Scientist: The target is a short-chain dehydrogenase: MALSTEQAATESRKSILITGCSSGIGAAAARGLRARGWRVFASCRSEEDCARLRTEGFESPRLDYADEASMKAALAEVLATTGGTLDALYNNGAYAVPGALEDLPTGALREIFEVNLFGWHTLTRMVIPVMRAQGHGRIINCSSVLGLVPMPWRGAYVSTKHALEGLTDVLRIEMSDTPIKVILVEPGPITSKIRANSVPHFERWVNWQDSPRRAQYEGSLRKRLYAAPQEDTFELPASAVTEKLIRALESDHPAPRYYVTTPTHIMGTLRRLLPSRLLDWIIERTR

The starting design is an 89-residue minibinder: QSAEEWIADVLAAASKIISKADATDDSGDRDDQIAATKKAIENVQALIDAVENDPAVSGLFDEEKKYRFLVLLIEILGDLEEIYWDLTH

Computed backbone of the complex, before any changes:
Amino acid sequence: MALSTEQAATESRKSILITGCSSGIGAAAARGLRARGWRVFASCRSEEDCARLRTEGFESPRLDYADEASMKAALAEVLATTGGTLDALYNNGAYAVPGALEDLPTGALREIFEVNLFGWHTLTRMVIPVMRAQGHGRIINCSSVLGLVPMPWRGAYVSTKHALEGLTDVLRIEMSDTPIKVILVEPGPITSKIRANSVPHFERWVNWQDSPRRAQYEGSLRKRLYAAPQEDTFELPASAVTEKLIRALESDHPAPRYYVTTPTHIMGTLRRLLPSRLLDWIIERTR
Amino acid sequence: QSAEEWIADVLAAASKIISKADATDDSGDRDDQIAATKKAIENVQALIDAVENDPAVSGLFDEEKKYRFLVLLIEILGDLEEIYWDLTH
């Protein structure tokens, strides 16, 4: 029995599972890689978003990093569809909870770590045996410039991305005796919905009204959070991240990390070279 | 102004100019952008010289970090010069 030309092409394509595809970096990656001939499993945390992506022609399993059963089910669906293989995993789904660290309840910090770090690790552990058995694979973690440098008001997110940097660097070294490649992609500011999506987290967790910093919240953070969307001077289109992702996926010898913007490269290098006080002053001056 | 504050001013200004160009953001007065980029070039050149020749700056680095910082500054200068060319041509 012969496969149709389209069916045969689909079954022979390199496959990638991408998390966080409802918007932003993940959505751009899904579209860009599909246009490039990849078989894309564009996962989202909500069934509503998955259904929308399916109407666009994507295979879109629901995958919520806070729900291990959903991760198992999503991977099982992928493997059943591909016949037991997965060429690449792109961990990308994350969120932020803005506010000063002194006003951030520990529960908020625990919760963001479940999604932005622990879930990534859980899914990675599920995928590694598949890649070992098939004798190849690539795991790409979408970090951030905020995994390299601090930023006021962003301490929860900064913490999860700094932890991710350390975890991924260790995993890359440990996996160097395998055919599995482990890569970081480190974007700077990217046009996305992350600021708007942070509003419910801020409202749920941060009692800014009783803070000694109340005036700073009113005069700075809350103005930015509730303002109409505007381009930041450091924002790039999400497709700029996709361009570096393609290099990480398709190069025979991928770099351990890809900076997505020159500013990210500059800040990451300065973090390694400069005393902390000088870096603090640069960060304050660039905001 | 201390040497460290000066270094921070130079690098922040350069970073802003490079980030704006990298994002293809052409907002703002072109003559102002030309002047700011020219000034940033002059300041990065002065910082390169200071890293090699001014103890207040060179003393912030061991030799390995000094070399790496100079390499970065030369890359920044090249990026600024390309931006200046694009703004004036």

Where do they meet?

Colleague: Binder helices 1 and 4 lie against a mostly helical stretch near the target's C-terminus. There the target presents nonpolar Ile266, Leu270, Leu273, Trp281 and Ile282, along with polar His265 and Arg285. All structures here are computed, so every effect on binding is a prediction, not a measurement.

Scientist: What does Thr24Gly do to the binder?

Colleague: It is predicted to be deleterious. This loop threonine has no stable contact with the target, so contacts don't explain the result. The candidate cannot be placed reliably, perhaps because glycine loosens the loop.

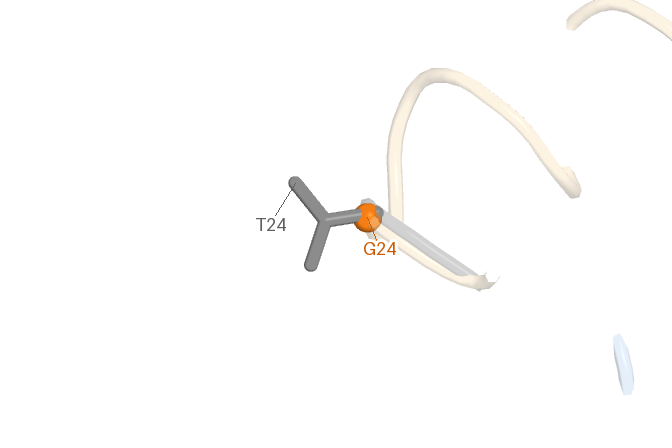
Thr24Gly is shown with no target residue near enough to draw; close-ups color the old side chain gray, the new one orange and target residues blue. Dashes in these pictures mark polar contacts in a single prediction; the text goes by what most predictions agree on, which may be fewer bonds.

Scientist: And Ala8Gly, in helix 1?

Colleague: Predicted affinity is lower. Alanine nestles against the target's Trp281, Ile282 and Arg285, while the glycine candidate has no dependable pose. Losing the methyl group probably costs both packing and helix stability.

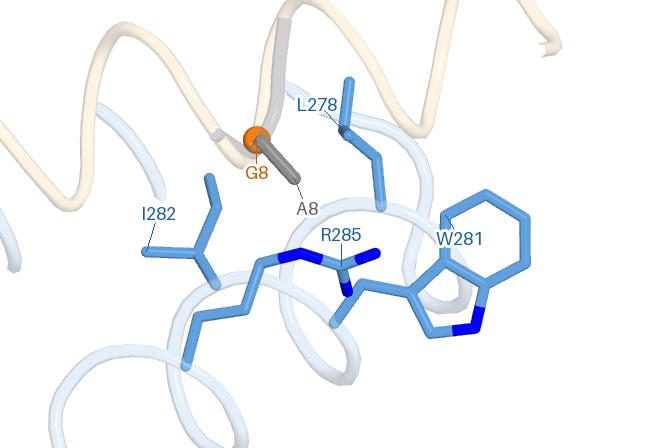
Ala8Gly is overlaid on the earlier pose, beside target Leu278, Trp281, Ile282 and Arg285.

Scientist: What about Glu4Ile, a turn earlier?

Colleague: That candidate is expected to be a weaker binder. Glutamate rests against target Trp281, and isoleucine's placement is uncertain. A branched, nonpolar residue may suit the start of this helix less well.

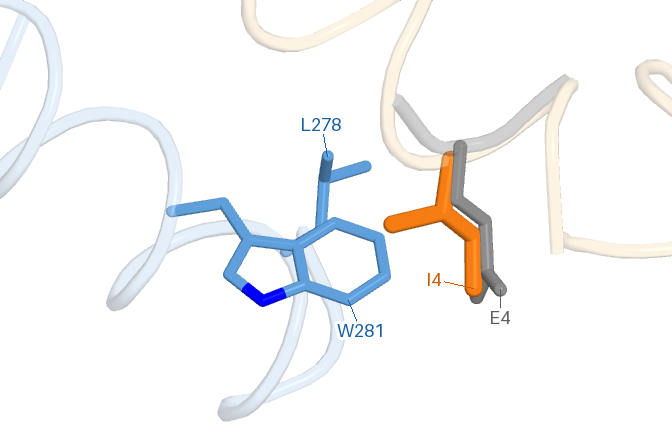
Glu4Ile is overlaid on the earlier pose, near target Leu278 and Trp281.

Scientist: How does Ala12Tyr fare?

Colleague: It is predicted to be deleterious. This helix 1 alanine touches target Arg285. No clear binding mode emerges with tyrosine, whose ring may be too large for the space.

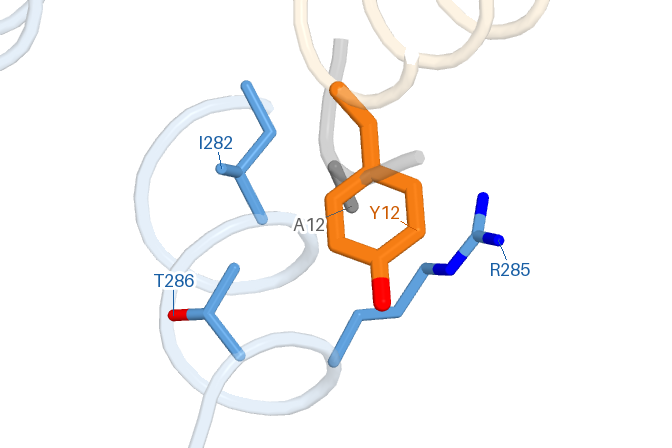
Ala12Tyr appears with target Ile282, Arg285 and Thr286.

Scientist: What happens with Glu75Asn, in helix 4?

Colleague: Predicted affinity is higher, making this the current lead. A hydrogen bond to target His265 gives way to contact with target Thr261, and the binder shifts. Its Asp9, Ala12 and Arg68 gain packing against target Arg285, Ile282 and Phe234, respectively, while its Leu11 and Ile18 leave target Leu270 and Thr262. A neutral amide may be easier to bury than a carboxylate, though the shift obscures the cause.

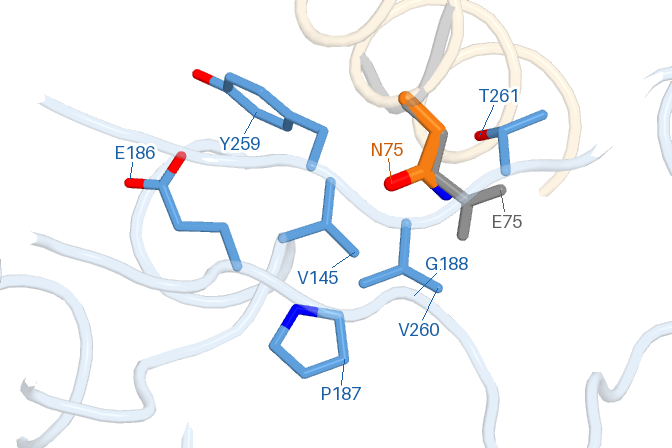
Glu75Asn is shown with the old binder overlaid on the new pose, near target Tyr259, Val260 and Thr261.

Scientist: From that lead, what does Glu82Asp do?

Colleague: It lowers predicted affinity. This helix 4 glutamate forms salt bridges with target Lys244 and Arg247 and leans on Tyr258. Aspartate keeps the charge but may lack the reach, and its pose is unresolved.

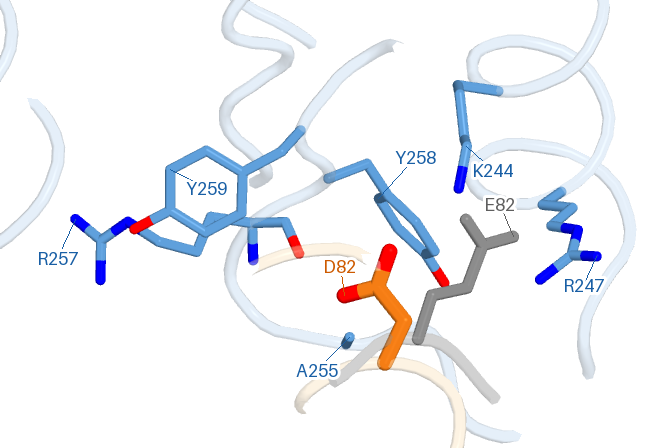
Glu82Asp appears with target Lys244, Arg247 and Tyr258.

Scientist: And Arg68Lys, on the same helix?

Colleague: A weaker binder is expected. Arginine lies against target Phe234 and Leu273, whereas the lysine candidate has no reliable placement. The flat guanidinium group may offer packing that an amine cannot.

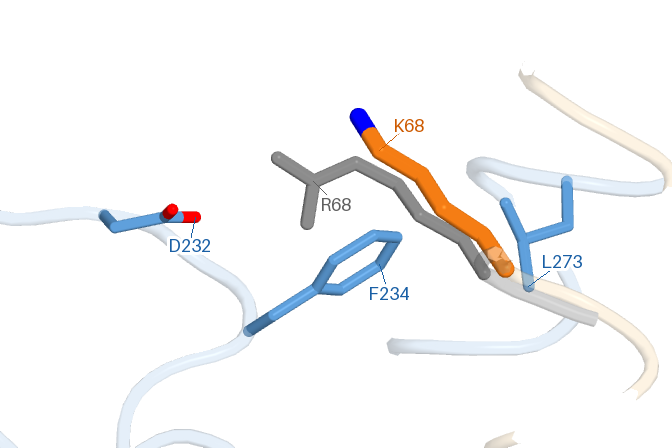
Arg68Lys is drawn with target Asp232, Phe234 and Leu273.

Scientist: What about Glu5Trp, in helix 1?

Colleague: Predicted affinity is far lower. Glutamate touches target Trp281, and no convincing complex emerges with tryptophan. Its bulky ring may crowd that edge of the interface.

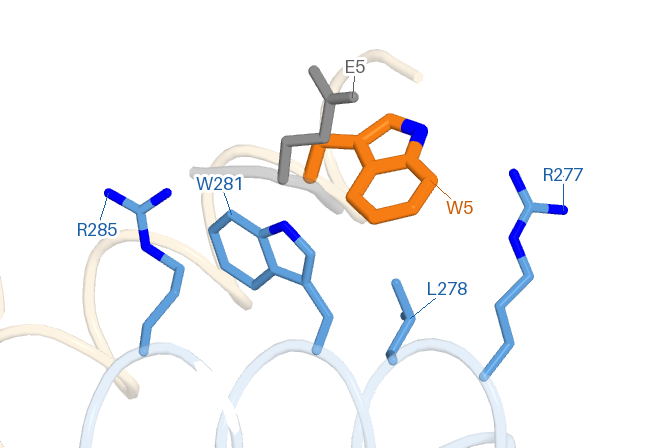
Glu5Trp appears with target Arg277, Leu278, Trp281 and Arg285.

Scientist: How does Gly78Ser compare?

Colleague: It is predicted to be strongly deleterious. This helix 4 glycine only grazes target Tyr259, but there may be no room for a side chain. The serine candidate's pose is too uncertain to confirm that.

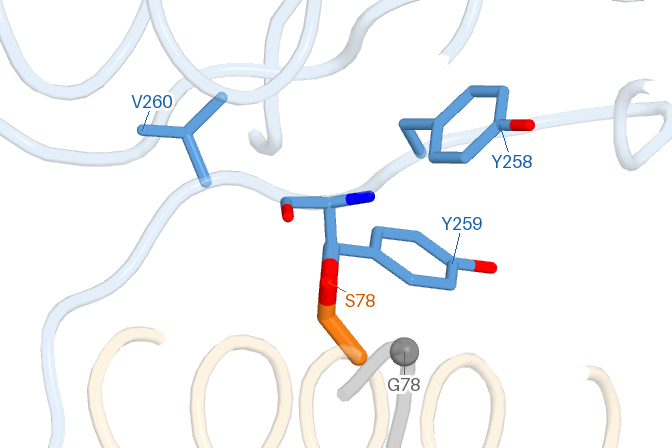
Gly78Ser is shown beside target Tyr258, Tyr259 and Val260.

Scientist: And Ile18Leu?

Colleague: The candidate is expected to be a much weaker binder. Isoleucine, in helix 1, fits against target Pro263 and Ile266; leucine yields no trustworthy pose. The two are equal in size, so the position of the branch probably matters.

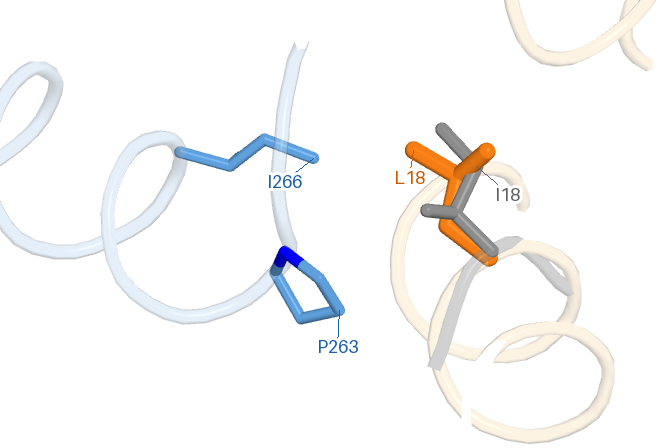
Ile18Leu is overlaid on the earlier pose, with target Pro263 and Ile266.

Scientist: What does Trp85Tyr do?

Colleague: Predicted affinity is lower. Near the end of helix 4, tryptophan hydrogen-bonds to the backbone of target His253 and covers Pro254, Ala255 and Pro256. Tyrosine's placement is unclear, but its smaller ring may be unable to do both jobs.

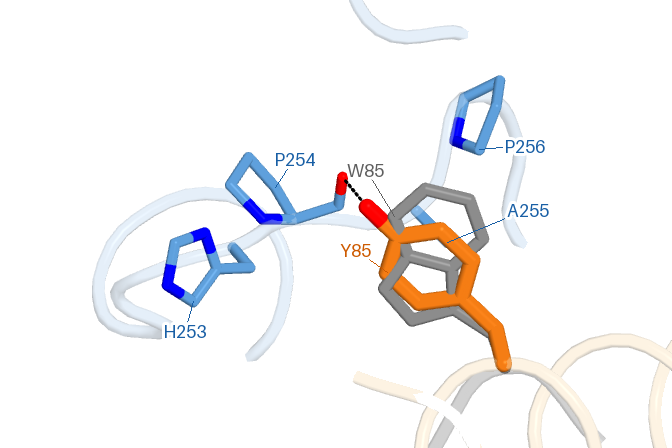
Trp85Tyr appears with target His253, Pro254, Ala255 and Pro256.

Scientist: What about Asn75Gln + Asp79Ser, both in helix 4?

Colleague: Together they are predicted to be beneficial, and both join the current lead. Binder Gln75 keeps the contact with target Thr261 and adds a hydrogen bond to the backbone of target Val260. At binder position 79, a salt bridge to target Lys244 and packing against Thr261 are replaced by a hydrogen bond to that threonine. Neutral polar groups may match this loop better, but neither substitution can be credited alone.

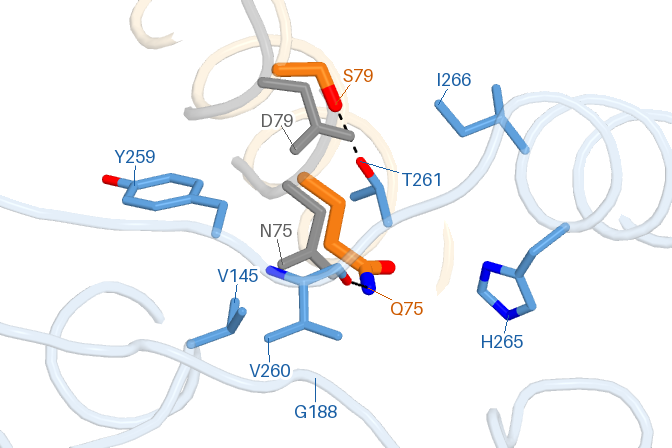
Asn75Gln + Asp79Ser is drawn with target Val260, Thr261 and His265.

Scientist: And Leu70Lys?

Colleague: This candidate is expected to be a stronger binder and becomes the current lead. The helix 4 leucine only brushes target Val149, and lysine has no lasting target contact, so contacts don't account for the gain. A charged residue may suit a largely exposed position.

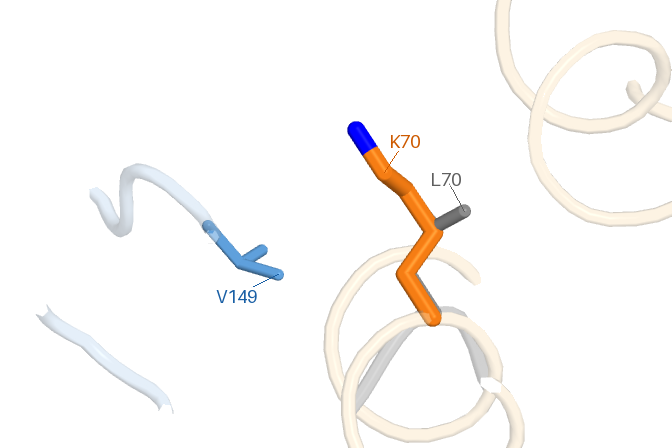
Leu70Lys is shown near target Val149.

Scientist: How does Ser15Ile, in helix 1, fare?

Colleague: Predicted affinity is higher, and the substitution is carried forward. Serine scarcely reaches target Met267 and Thr286, while isoleucine presses against both and Ile266, plausibly filling a hydrophobic gap. The binder also moves: its Leu11, Ile18 and Ser19 pick up target Leu270, Thr262 and Pro263, respectively. Its Glu4 loses a salt bridge to target Arg277, and its Arg68 and Val71 leave target Phe234 and Val145.

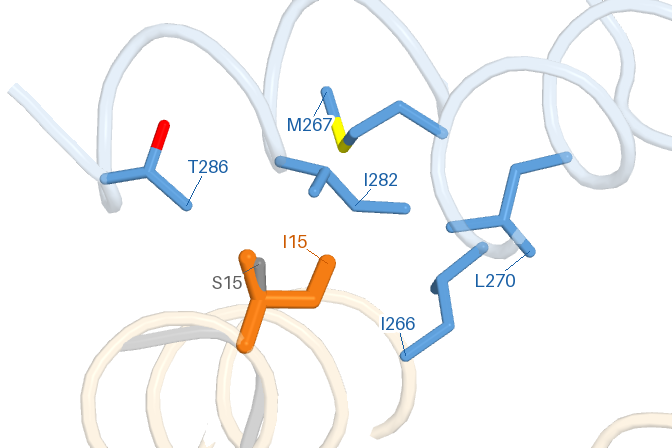
Ser15Ile is shown with the old binder overlaid on the new pose, near target Ile266, Met267 and Thr286.

Scientist: What happens with Arg30Ile?

Colleague: It is predicted to be roughly neutral, so the current lead stays. Neither side chain at this helix 2 position engages the target consistently.

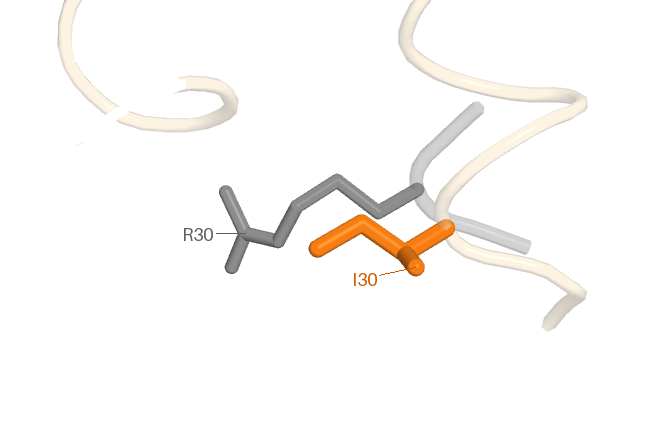
Arg30Ile is shown with no target residue close enough to draw.

Scientist: And Leu72Gln?

Colleague: It is predicted to be deleterious. From helix 4, leucine contacts target Ile266, Thr269 and Leu270. Glutamine retains only Thr269, adding a hydrogen bond to it, and binder Phe69 loses target Leu273. The new bond apparently cannot repay the lost hydrophobic packing.

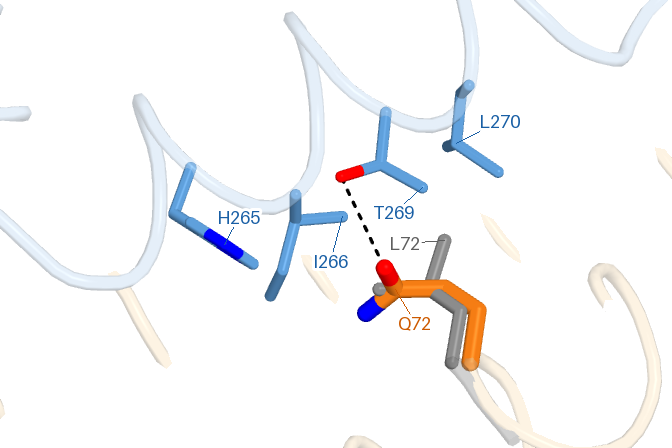
Leu72Gln appears with target His265, Ile266, Thr269 and Leu270.

Scientist: Which candidate is best overall?

Colleague: The one carrying Ser15Ile + Leu70Lys + Glu75Gln + Asp79Ser, whose predicted affinity is far higher than the starting design's: QSAEEWIADVLAAAIKIISKADATDDSGDRDDQIAATKKAIENVQALIDAVENDPAVSGLFDEEKKYRFKVLLIQILGSLEEIYWDLTH

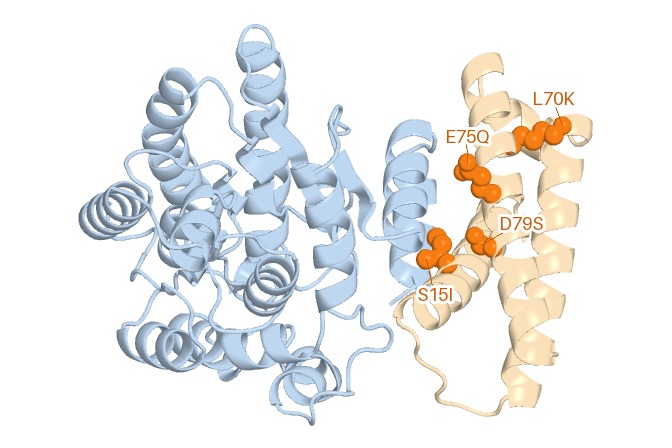
The final complex shows the target in pale blue and the binder in pale orange, with side chains that differ from the start as orange spheres.

Scientist: So what does this target want from a binder?

Colleague: The predictions favor a closely fitted hydrophobic face. Binder Leu11, Ile15, Ile18, Phe69, Leu72 and Ile76 cover the target's helical patch around Ile266 and Leu270. Alanine suits binder positions 8 and 12, and glutamate suits 4 and 5, beside target Trp281.

Polar contacts border that face, with binder Asp9 and Lys16 holding target Arg285. Neutral Gln75 and Ser79 are favored as a pair on the binder, with Gln75 bonding to target His265 in the final pose, and lysine is preferred to leucine at 70. The predictions also favor keeping binder Arg68, Gly78, Glu82 and Trp85, although the contacts of the last three come from an intermediate pose.

They disfavor large aromatics at 5 and 12, glycine at 8 and 24, and polar side chains at 15 and 72. Even conservative substitutions at 18, 68, 82 and 85 lower predicted affinity, which suggests that shape and reach matter alongside chemical class.